A loop serine, with hydrophobic helical surface on one side and charged residues on the other, marked the binding site on the target, dephospho-CoA kinase from Dysgonomonas.

Target sequence: MIRLGITGGIGSGKSTVTNIIKLLDIPVYIADIESKKLTESSPVVREKLMQAFGDNLYEGHALNKQLLASYIFNDKHKLAIANSIIHPVVDQHYCEWVKSHQHHHIVALEAAILYESGMQRLTDKVMMVYTPLEERIERTMLRDNTTREKVLERINSQLSDDEKLKLADYIVYNDERKSLIQQCIEIIENIK

Starting minibinder, 63 residues: QSLEEKYKEVRKKFEEIYKNAKNKEEAKKEMLKVLLEWNKLSEKEGDYFLSNKALMIALEFLQ

Modelled complex:
Amino acid sequence: MIRLGITGGIGSGKSTVTNIIKLLDIPVYIADIESKKLTESSPVVREKLMQAFGDNLYEGHALNKQLLASYIFNDKHKLAIANSIIHPVVDQHYCEWVKSHQHHHIVALEAAILYESGMQRLTDKVMMVYTPLEERIERTMLRDNTTREKVLERINSQLSDDEKLKLADYIVYNDERKSLIQQCIEIIENIK
Amino acid sequence: QSLEEKYKEVRKKFEEIYKNAKNKEEAKKEMLKVLLEWNKLSEKEGDYFLSNKALMIALEFLQ
């Protein structure tokens, strides 16, 4: 079994590539989706977040998302504490998901912050989705109904494309110059 | 055949697959076959925009 990482910067079209991988019958763990589910469903996450931020963070099993955001938005230390609680649970959940899919030759992990979170260590190969900077900005402005300046702040808060290009094993160019599906097929065939 | 005519043909084909498939997994398999046909045509003609457009149309149906 090969564990394929799928990443890309804001506005790169990572989700389109993920959908191609799914079409090729490769199961995909989408870290952002599963992380959000786990903050509400995991007793371990709930108990530790309540211990760190207070009992009012949850009403029963329901996370007060606005309250959590208010703690971590402008506080790097509180963000680090939250991540130290959430990430190990997500990592373990992903590992158990991999075990339940061990009959597949390839499984995929999709994460926007694959390198920044350290989750690349749970993969064997990484595929980066690349889109030219100006197109990334335009897509994100339209999608999020926001300004160029705010998009650039988000882009600059992550590892640069240049850094990710050096780290990734494969690049999918989403720049309208190559077929996306052909590139994905070639990468999958190369992985073995 | 114009690019617009090709897109209309692809859209109509995906619509038929979506309507006739008994479930989403069958629709995915049939749409993948069409995408691979269009991908081969796009490479032969050197027109990668067609292949990517067909993909986006298929994903509209499969959401």
């Amino acid at each position: 079994m090969i564990r394929l990482g799928i990443t890309g910067g804001i506005g790169s079209g990572k989700s389109t590539v993920t959908n191609i991988i799914k079409l090729l019958d490769i199961p995909v763990y989408i870290a952002d989706i599963e992380s959000k589910k786990l903050t509400e469903s995991s007793p371990v996450v709930r108990e530790k977040l309540m211990q760190a931020f207070g009992d009012n963070l949850y009403e029963g099993h329901a996370l007060n998302k606005q309250l959590l955001a208010s703690y971590i938005f402008n506080d790097k230390h509180k963000l680090a504490i939250a991540n130290s609680i959430i990430h190990p649970v997500v990592d373990q959940h992903y590992c158990e998901w991999v075990k339940s899919h061990q009959h597949h030759h390839i499984v995929a992990l999709e994460a926007a912050i694959l390198y920044e979170s350290g989750m690349q260590r749970l993969t064997d190969k990484v595929m980066m989705v690349y889109t030219p900077l100006e197109e990334r900005i335009e897509r994100t402005m339209l999608r999020d109904n926001t300004t160029r300046e705010k998009v650039l702040e988000r882009i600059n808060s992550q590892l640069s494309d240049d850094e990710k290009l050096k780290l990734a094993d494969y690049i999918v160019y989403n720049d309208e110059r190559k077929s996306l599906i052909q590139q994905c097929i070639e990468i999958i065939e190369n992985i073995k | 055949q114009s690019l617009e005519e090709k897109y209309k043909e692809v859209r109509k084909k995906f619509e038929e697959i979506y309507k006739n498939a008994k479930n989403k997994e069958e629709a995915k398999k049939e749409m993948l076959k069409v995408l691979l046909e269009w991908n081969k045509l796009s490479e032969k003609e050197g027109d990668y925009f067609l292949s990517n457009k067909a993909l986006m149309i298929a994903l509209e149906f499969l959401q």

All structures and outcomes described here were computed rather than measured, and real binding may differ.

The binder met the target with its second and third helices. Its Asn39 and Ser51 formed hydrogen bonds to that serine, Ser179, while its leucines lay against target residues including Ile20, Leu24, Leu180 and Ile181. Each variant was made from, and compared with, the best design up to that point, called the working design.

## Variant 1: position 51

Predicted binding by the variant with phenylalanine in place of Ser51 trailed that of the starting design by a wide margin. The serine, on helix 3, had formed a hydrogen bond to target Ser179, and the edited binder could not be placed on the target with confidence. Phenylalanine has no hydroxyl for that bond and was probably too bulky for the space. The edit was dropped.

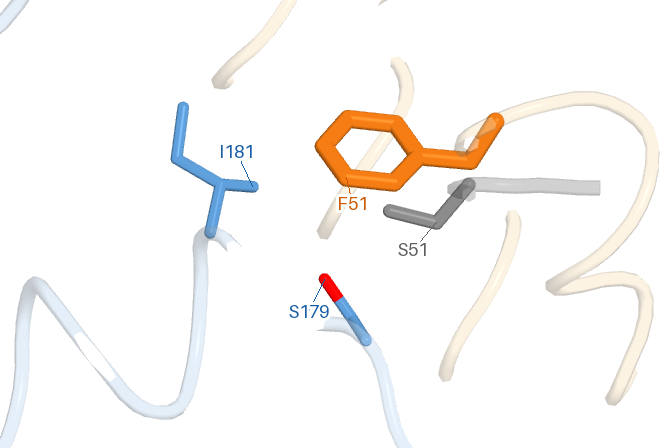
Phenylalanine (new side chain, orange) in place of Ser51 (old side chain, gray), with target Ser179 and Ile181 in blue. Here and below, any dashes link polar atoms that lie close in one sampled model; the text goes by what most predictions agree on, which may be fewer bonds.

## Variant 2: positions 48 and 52

With glycine in place of Tyr48 and valine in place of Asn52, predicted binding weakened sharply. Tyr48 had lain along target Arg177, Lys178 and Ser179, while Asn52 had hydrogen-bonded to the backbone of target Lys178 and Leu180. No reliable complex emerged. Glycine offers no side chain and valine no polar group, so either edit could have loosened the hold on the loop. Neither was kept.

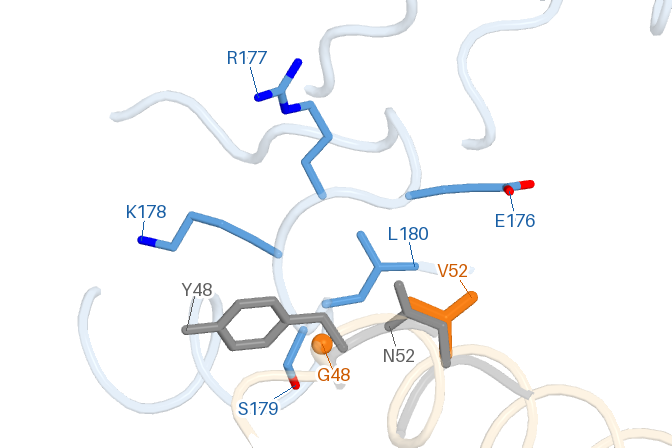
Glycine in place of Tyr48 and valine in place of Asn52, overlaid on the earlier design's pose beside target Glu176 to Leu180.

## Variant 3: positions 32 and 35

After receiving phenylalanine in place of Leu32 and proline in place of Leu35, the binder was expected to bind far less tightly. These helix 2 leucines had touched target Leu24 and Ile181, respectively, and without them the binding arrangement became uncertain. Proline tends to break helices and was the likelier cause, although its effect was not isolated. Both leucines stayed.

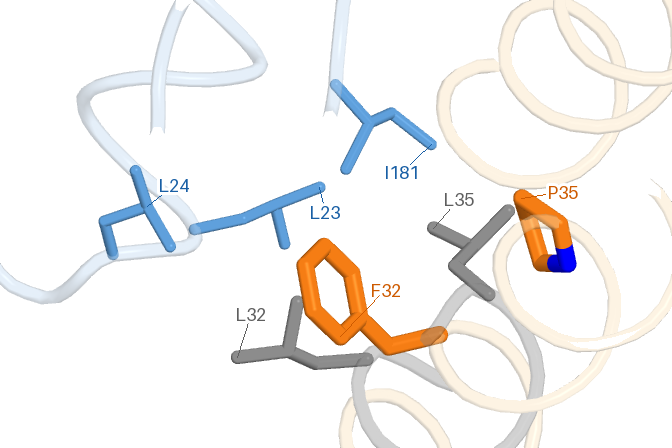
Phenylalanine in place of Leu32 and proline in place of Leu35, with target Leu23, Leu24 and Ile181.

## Variant 4: positions 43 and 59

Modelled binding by the variant with arginine in place of Glu43 and phenylalanine in place of Leu59 surpassed that of the working design. Glu43 had sat near target Glu186, another negative charge, whereas arginine rested against target Gln182. Phenylalanine kept the leucine's contact with target Asn19 and also reached Ile20. Elsewhere, binder Leu32 picked up target Leu23, and binder Leu55 lost target Leu180.

Relief of charge repulsion was a plausible explanation, as was the added hydrophobic contact, but the two could not be separated. Both edits entered the working design.

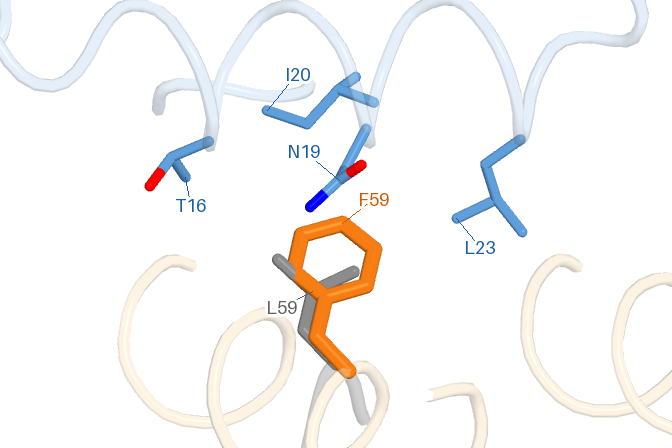
Phenylalanine in place of Leu59, with target Thr16, Asn19, Ile20 and Leu23.

## Variant 5: positions 28 and 35

With phenylalanine in place of Lys28 and methionine in place of Leu35, computed binding fell far below that of the working design. Lys28 had leaned on target Leu23, while Leu35 by now only grazed target Leu23 and Ile181. The variant had no dependable placement, and the old contacts did not explain why two hydrophobic replacements fared so poorly beside a hydrophobic surface. Both were discarded.

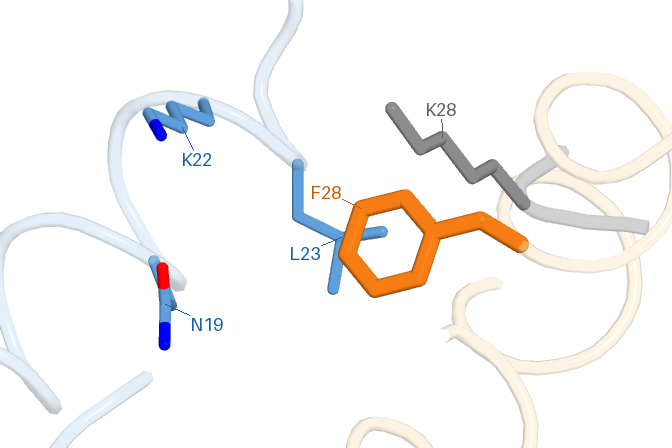
Phenylalanine in place of Lys28, overlaid on the earlier design's pose beside target Asn19, Lys22 and Leu23.

## Variant 6: position 27

Given leucine in place of Ala27, the binder was predicted to bind about as tightly as the working design. Neither side chain at this helix 2 position made lasting contact with the target, which probably explained the neutral result. Binder Tyr48 lost its contact with target Ser179 at no evident cost. Alanine was retained.

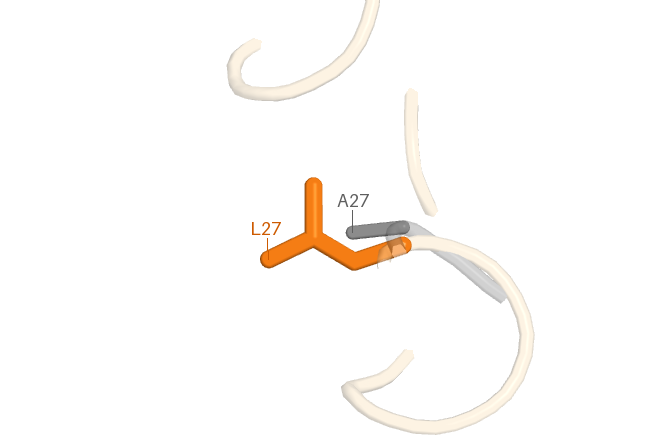
Leucine in place of Ala27, with no target residue near enough to be drawn.

## Variant 7: positions 32 and 52

Predicted binding by the variant with tyrosine in place of Leu32 and glutamine in place of Asn52 lagged far behind that of the working design. Leu32 had nestled against target Leu23 and Leu24, and Asn52 had bonded to the target backbone at Lys178 and Leu180. The new complex was too uncertain to interpret. Glutamine keeps the amide but may have carried it too far, while tyrosine may have crowded the target leucines. Neither edit was adopted.

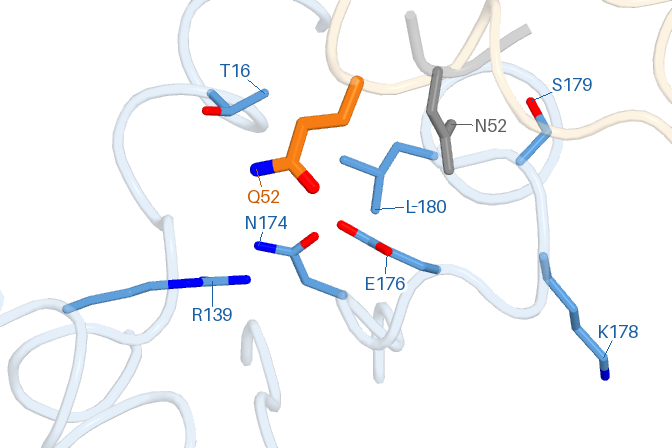
Glutamine in place of Asn52, with surrounding target residues including Thr16, Lys178, Ser179 and Leu180.

## Variant 8: position 51

When phenylalanine in place of Ser51 was tried on the updated working design, predicted binding weakened greatly. This time the ring could be located, lying against target Ser179 and Ile181, but the hydrogen bond to Ser179 was gone. Nonpolar contact apparently could not replace a small, well-placed hydroxyl, and the serine stayed.

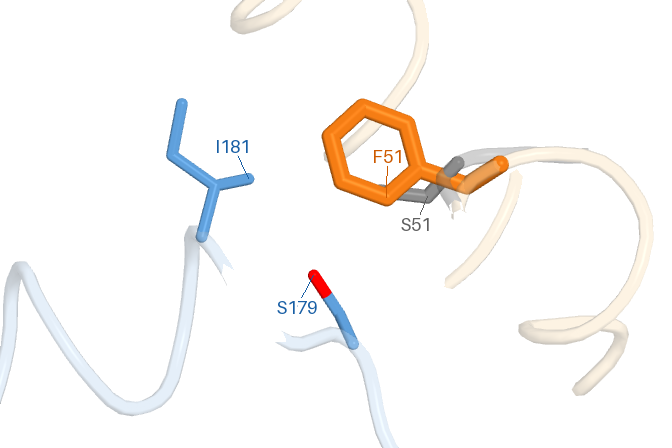
Phenylalanine in place of Ser51, beside target Ser179 and Ile181.

## Variant 9: position 48

With glutamate in place of Tyr48, the binder was expected to bind the target more tightly. Glutamate gave up the tyrosine's contact with target Arg177, kept those with Lys178 and Ser179, and added a hydrogen bond to the Ser179 backbone. Binder Phe49 now touched target Arg177.

A carboxylate can accept a hydrogen bond from a backbone NH, and its negative charge probably suited a loop bearing arginine and lysine. As the only edit, it could be credited with the gain, and it was carried forward.

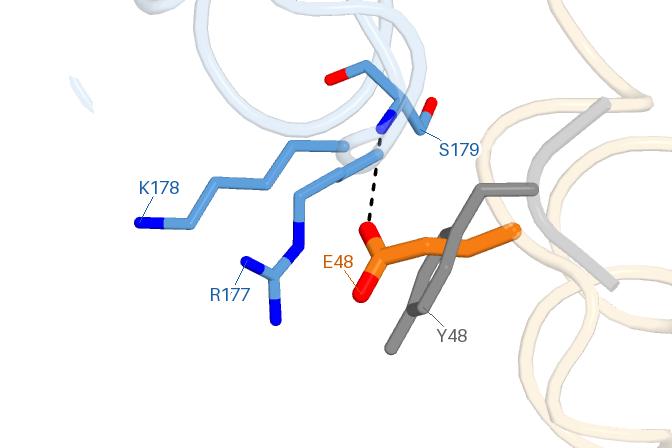
Glutamate in place of Tyr48, with target Arg177, Lys178 and Ser179.

## Variant 10: positions 39 and 55

Computed binding by the variant with phenylalanine in place of Asn39 and valine in place of Leu55 fell far short of the working design's. Asn39 had hydrogen-bonded to target Ser179 and Gln182 while touching Ile181, and Leu55 had met target Ile20. No trustworthy arrangement was found. The ring could not supply those bonds, and valine is shorter and less suited to a helix than leucine, so both edits may have contributed. They were set aside.

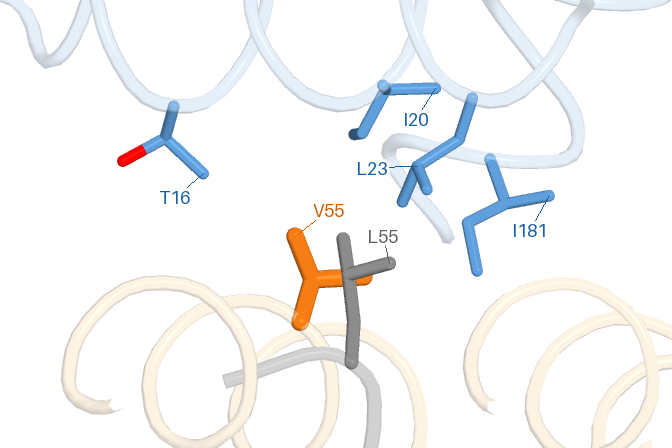
Valine in place of Leu55, with target Thr16, Ile20, Leu23 and Ile181.

## Variant 11: positions 43 and 59

With valine in place of Arg43 and leucine in place of Phe59, predicted binding improved relative to the working design. Valine preserved the contact with target Gln182, and the restored leucine touched target Asn19 but not Ile20. Binder Leu35 and Leu55 both settled against target Ile181, suggesting a closer hydrophobic fit.

Neither edit could be credited alone, but a positive charge at 43 and a ring at 59 were evidently not required. This hinted that the gain in variant 4 had owed something to simply removing Glu43. The variant became the working design.

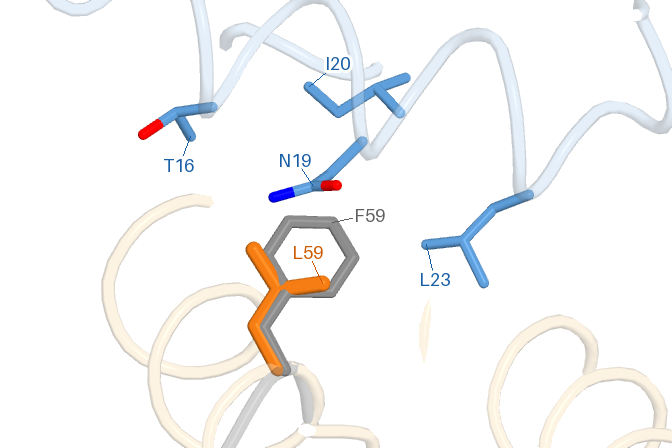
Leucine in place of Phe59, with target Thr16, Asn19, Ile20 and Leu23.

## Variant 12: positions 48 and 63

After receiving glutamine in place of Glu48 and serine in place of Gln63, the binder was predicted to bind less tightly. Glutamine reproduced the glutamate's contacts with target Lys178 and Ser179, including the backbone hydrogen bond. At the binder's end, serine lost a marginal contact with target Asn19, while binder Lys28 gained a salt bridge to target Asp25. Loss of the negative charge beside the basic loop was a reasonable explanation, though the second edit left it unproven. Neither was kept.

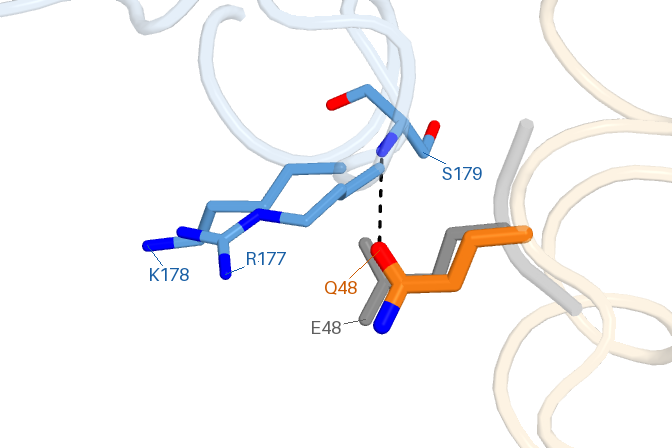
Glutamine in place of Glu48, with target Arg177, Lys178 and Ser179.

## Variant 13: positions 44 and 48

Modelled binding by the variant with glutamate in place of Lys44 and tyrosine in place of Glu48 trailed that of the working design by a large margin. Position 44 had no stable target contact in either form. Tyrosine regained target Arg177 but lost the bond to the Ser179 backbone, and binder Leu55 gained target Leu180. Undoing variant 9 probably accounted for part of the decline, although the charge reversal at 44 may have added to it. The working design was unchanged.

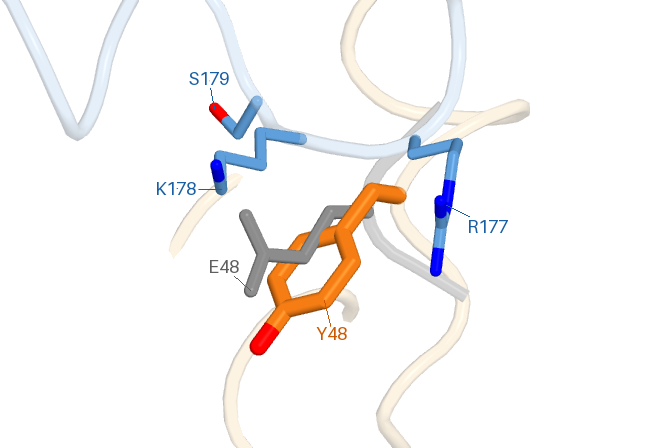
Tyrosine in place of Glu48, with target Arg177, Lys178 and Ser179.

## Variant 14: position 52

With aspartate in place of Asn52, computed binding weakened drastically. Asparagine had bonded to the backbone of target Lys178 and Leu180, and this single edit left the binder without a convincing position on the target. Aspartate has nearly the same shape but is charged and cannot donate a hydrogen bond. The target backbone therefore seemed to need the neutral amide, which was retained.

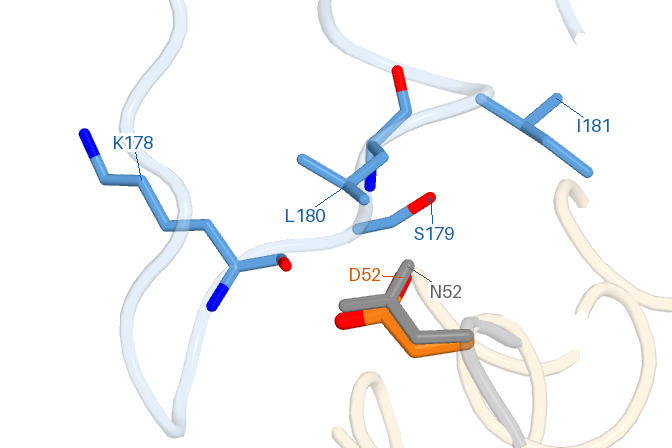
Aspartate in place of Asn52, overlaid on the earlier design's pose beside target Lys178 to Ile181.

## Variant 15: positions 28 and 52

Given tyrosine in place of both Lys28 and Asn52, the binder was expected to bind far less tightly. Lys28 had contacted target Leu23, and Asn52 the backbone at the end of the target loop, but the new contacts could not be assigned reliably. A large ring was unlikely to reproduce the asparagine's short-range bonds, although the edit at 28 may also have mattered. Both were dropped.

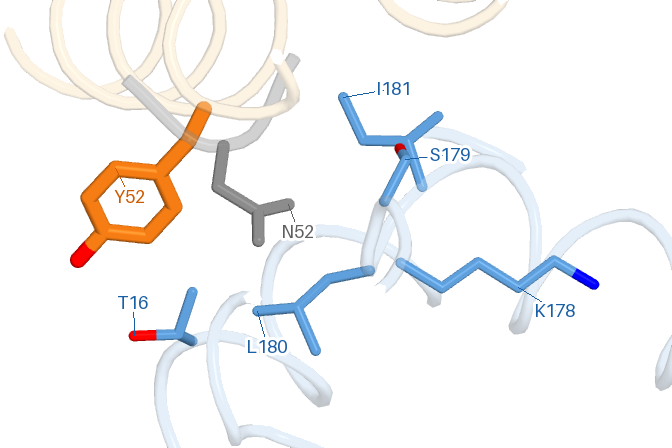
Tyrosine in place of Asn52, with target Thr16 and Lys178 to Ile181.

## Variant 16: positions 48 and 49

Predicted binding by the variant with tyrosine in place of Glu48 and lysine in place of Phe49 was far below that of the working design. Tyrosine touched target Arg177 and Lys178 but no longer engaged Ser179, and lysine lost the phenylalanine's light contact with target Glu176 and Arg177. Binder Leu55 shifted from target Ile181 to Leu180, and binder Lys28 formed a salt bridge with target Asp25. The missing backbone bond and a more positive surface facing the basic loop may both have hurt. Neither edit was adopted.

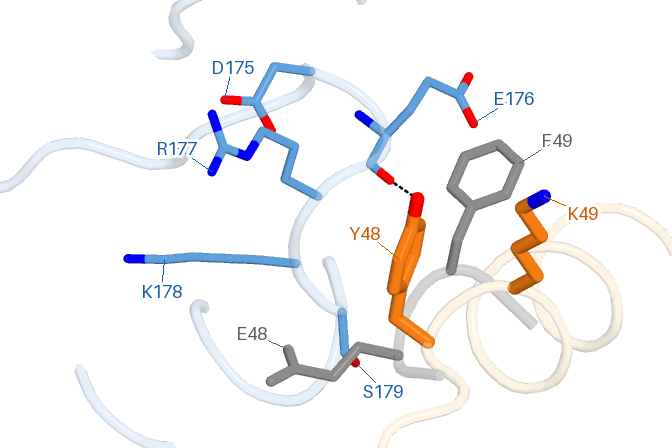
Tyrosine in place of Glu48 and lysine in place of Phe49, with target Asp175 to Ser179.

## The final design and the target's preferences

The best design was variant 11: QSLEEKYKEVRKKFEEIYKNAKNKEEAKKEMLKVLLEWNKLSVKEGDEFLSNKALMIALEFLQ

It differed from the start only by valine in place of Glu43 and glutamate in place of Tyr48. Its predicted binding was far better, and its interface was modelled with confidence.

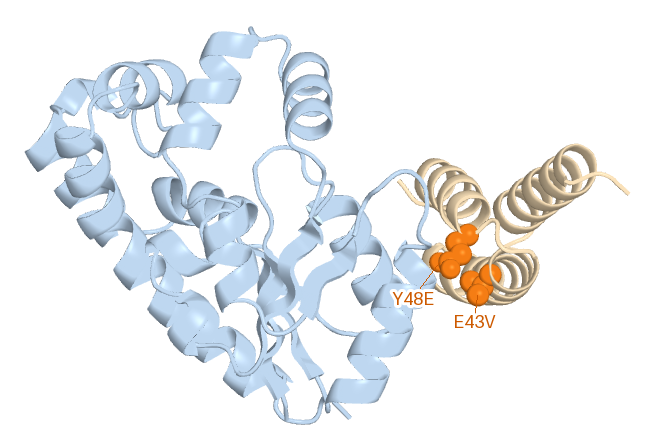
The whole final complex, with the target pale blue, the binder pale orange and the side chains that differ from the start as orange spheres.

The predictions favored a precise polar grip around target Ser179. On the binder, this meant Asn39 bonding to target Ser179 and Gln182, a small hydroxyl at 51, and Asn52 bonding to the target backbone. Glutamate was preferred at 48, facing the basic loop, and valine served at 43, where the original acid had sat near target Glu186. Around this center, binder Lys28 and leucines 32, 35, 55 and 59 covered target Asn19, Ile20, Leu23 and Ile181.

The clearest things to avoid were phenylalanine at 51, aspartate at 52 and a return to tyrosine at 48. The predictions also disfavored aromatic rings at 28, 32 and 39, proline or methionine at 35, and valine at 55, although these were seen only in paired edits.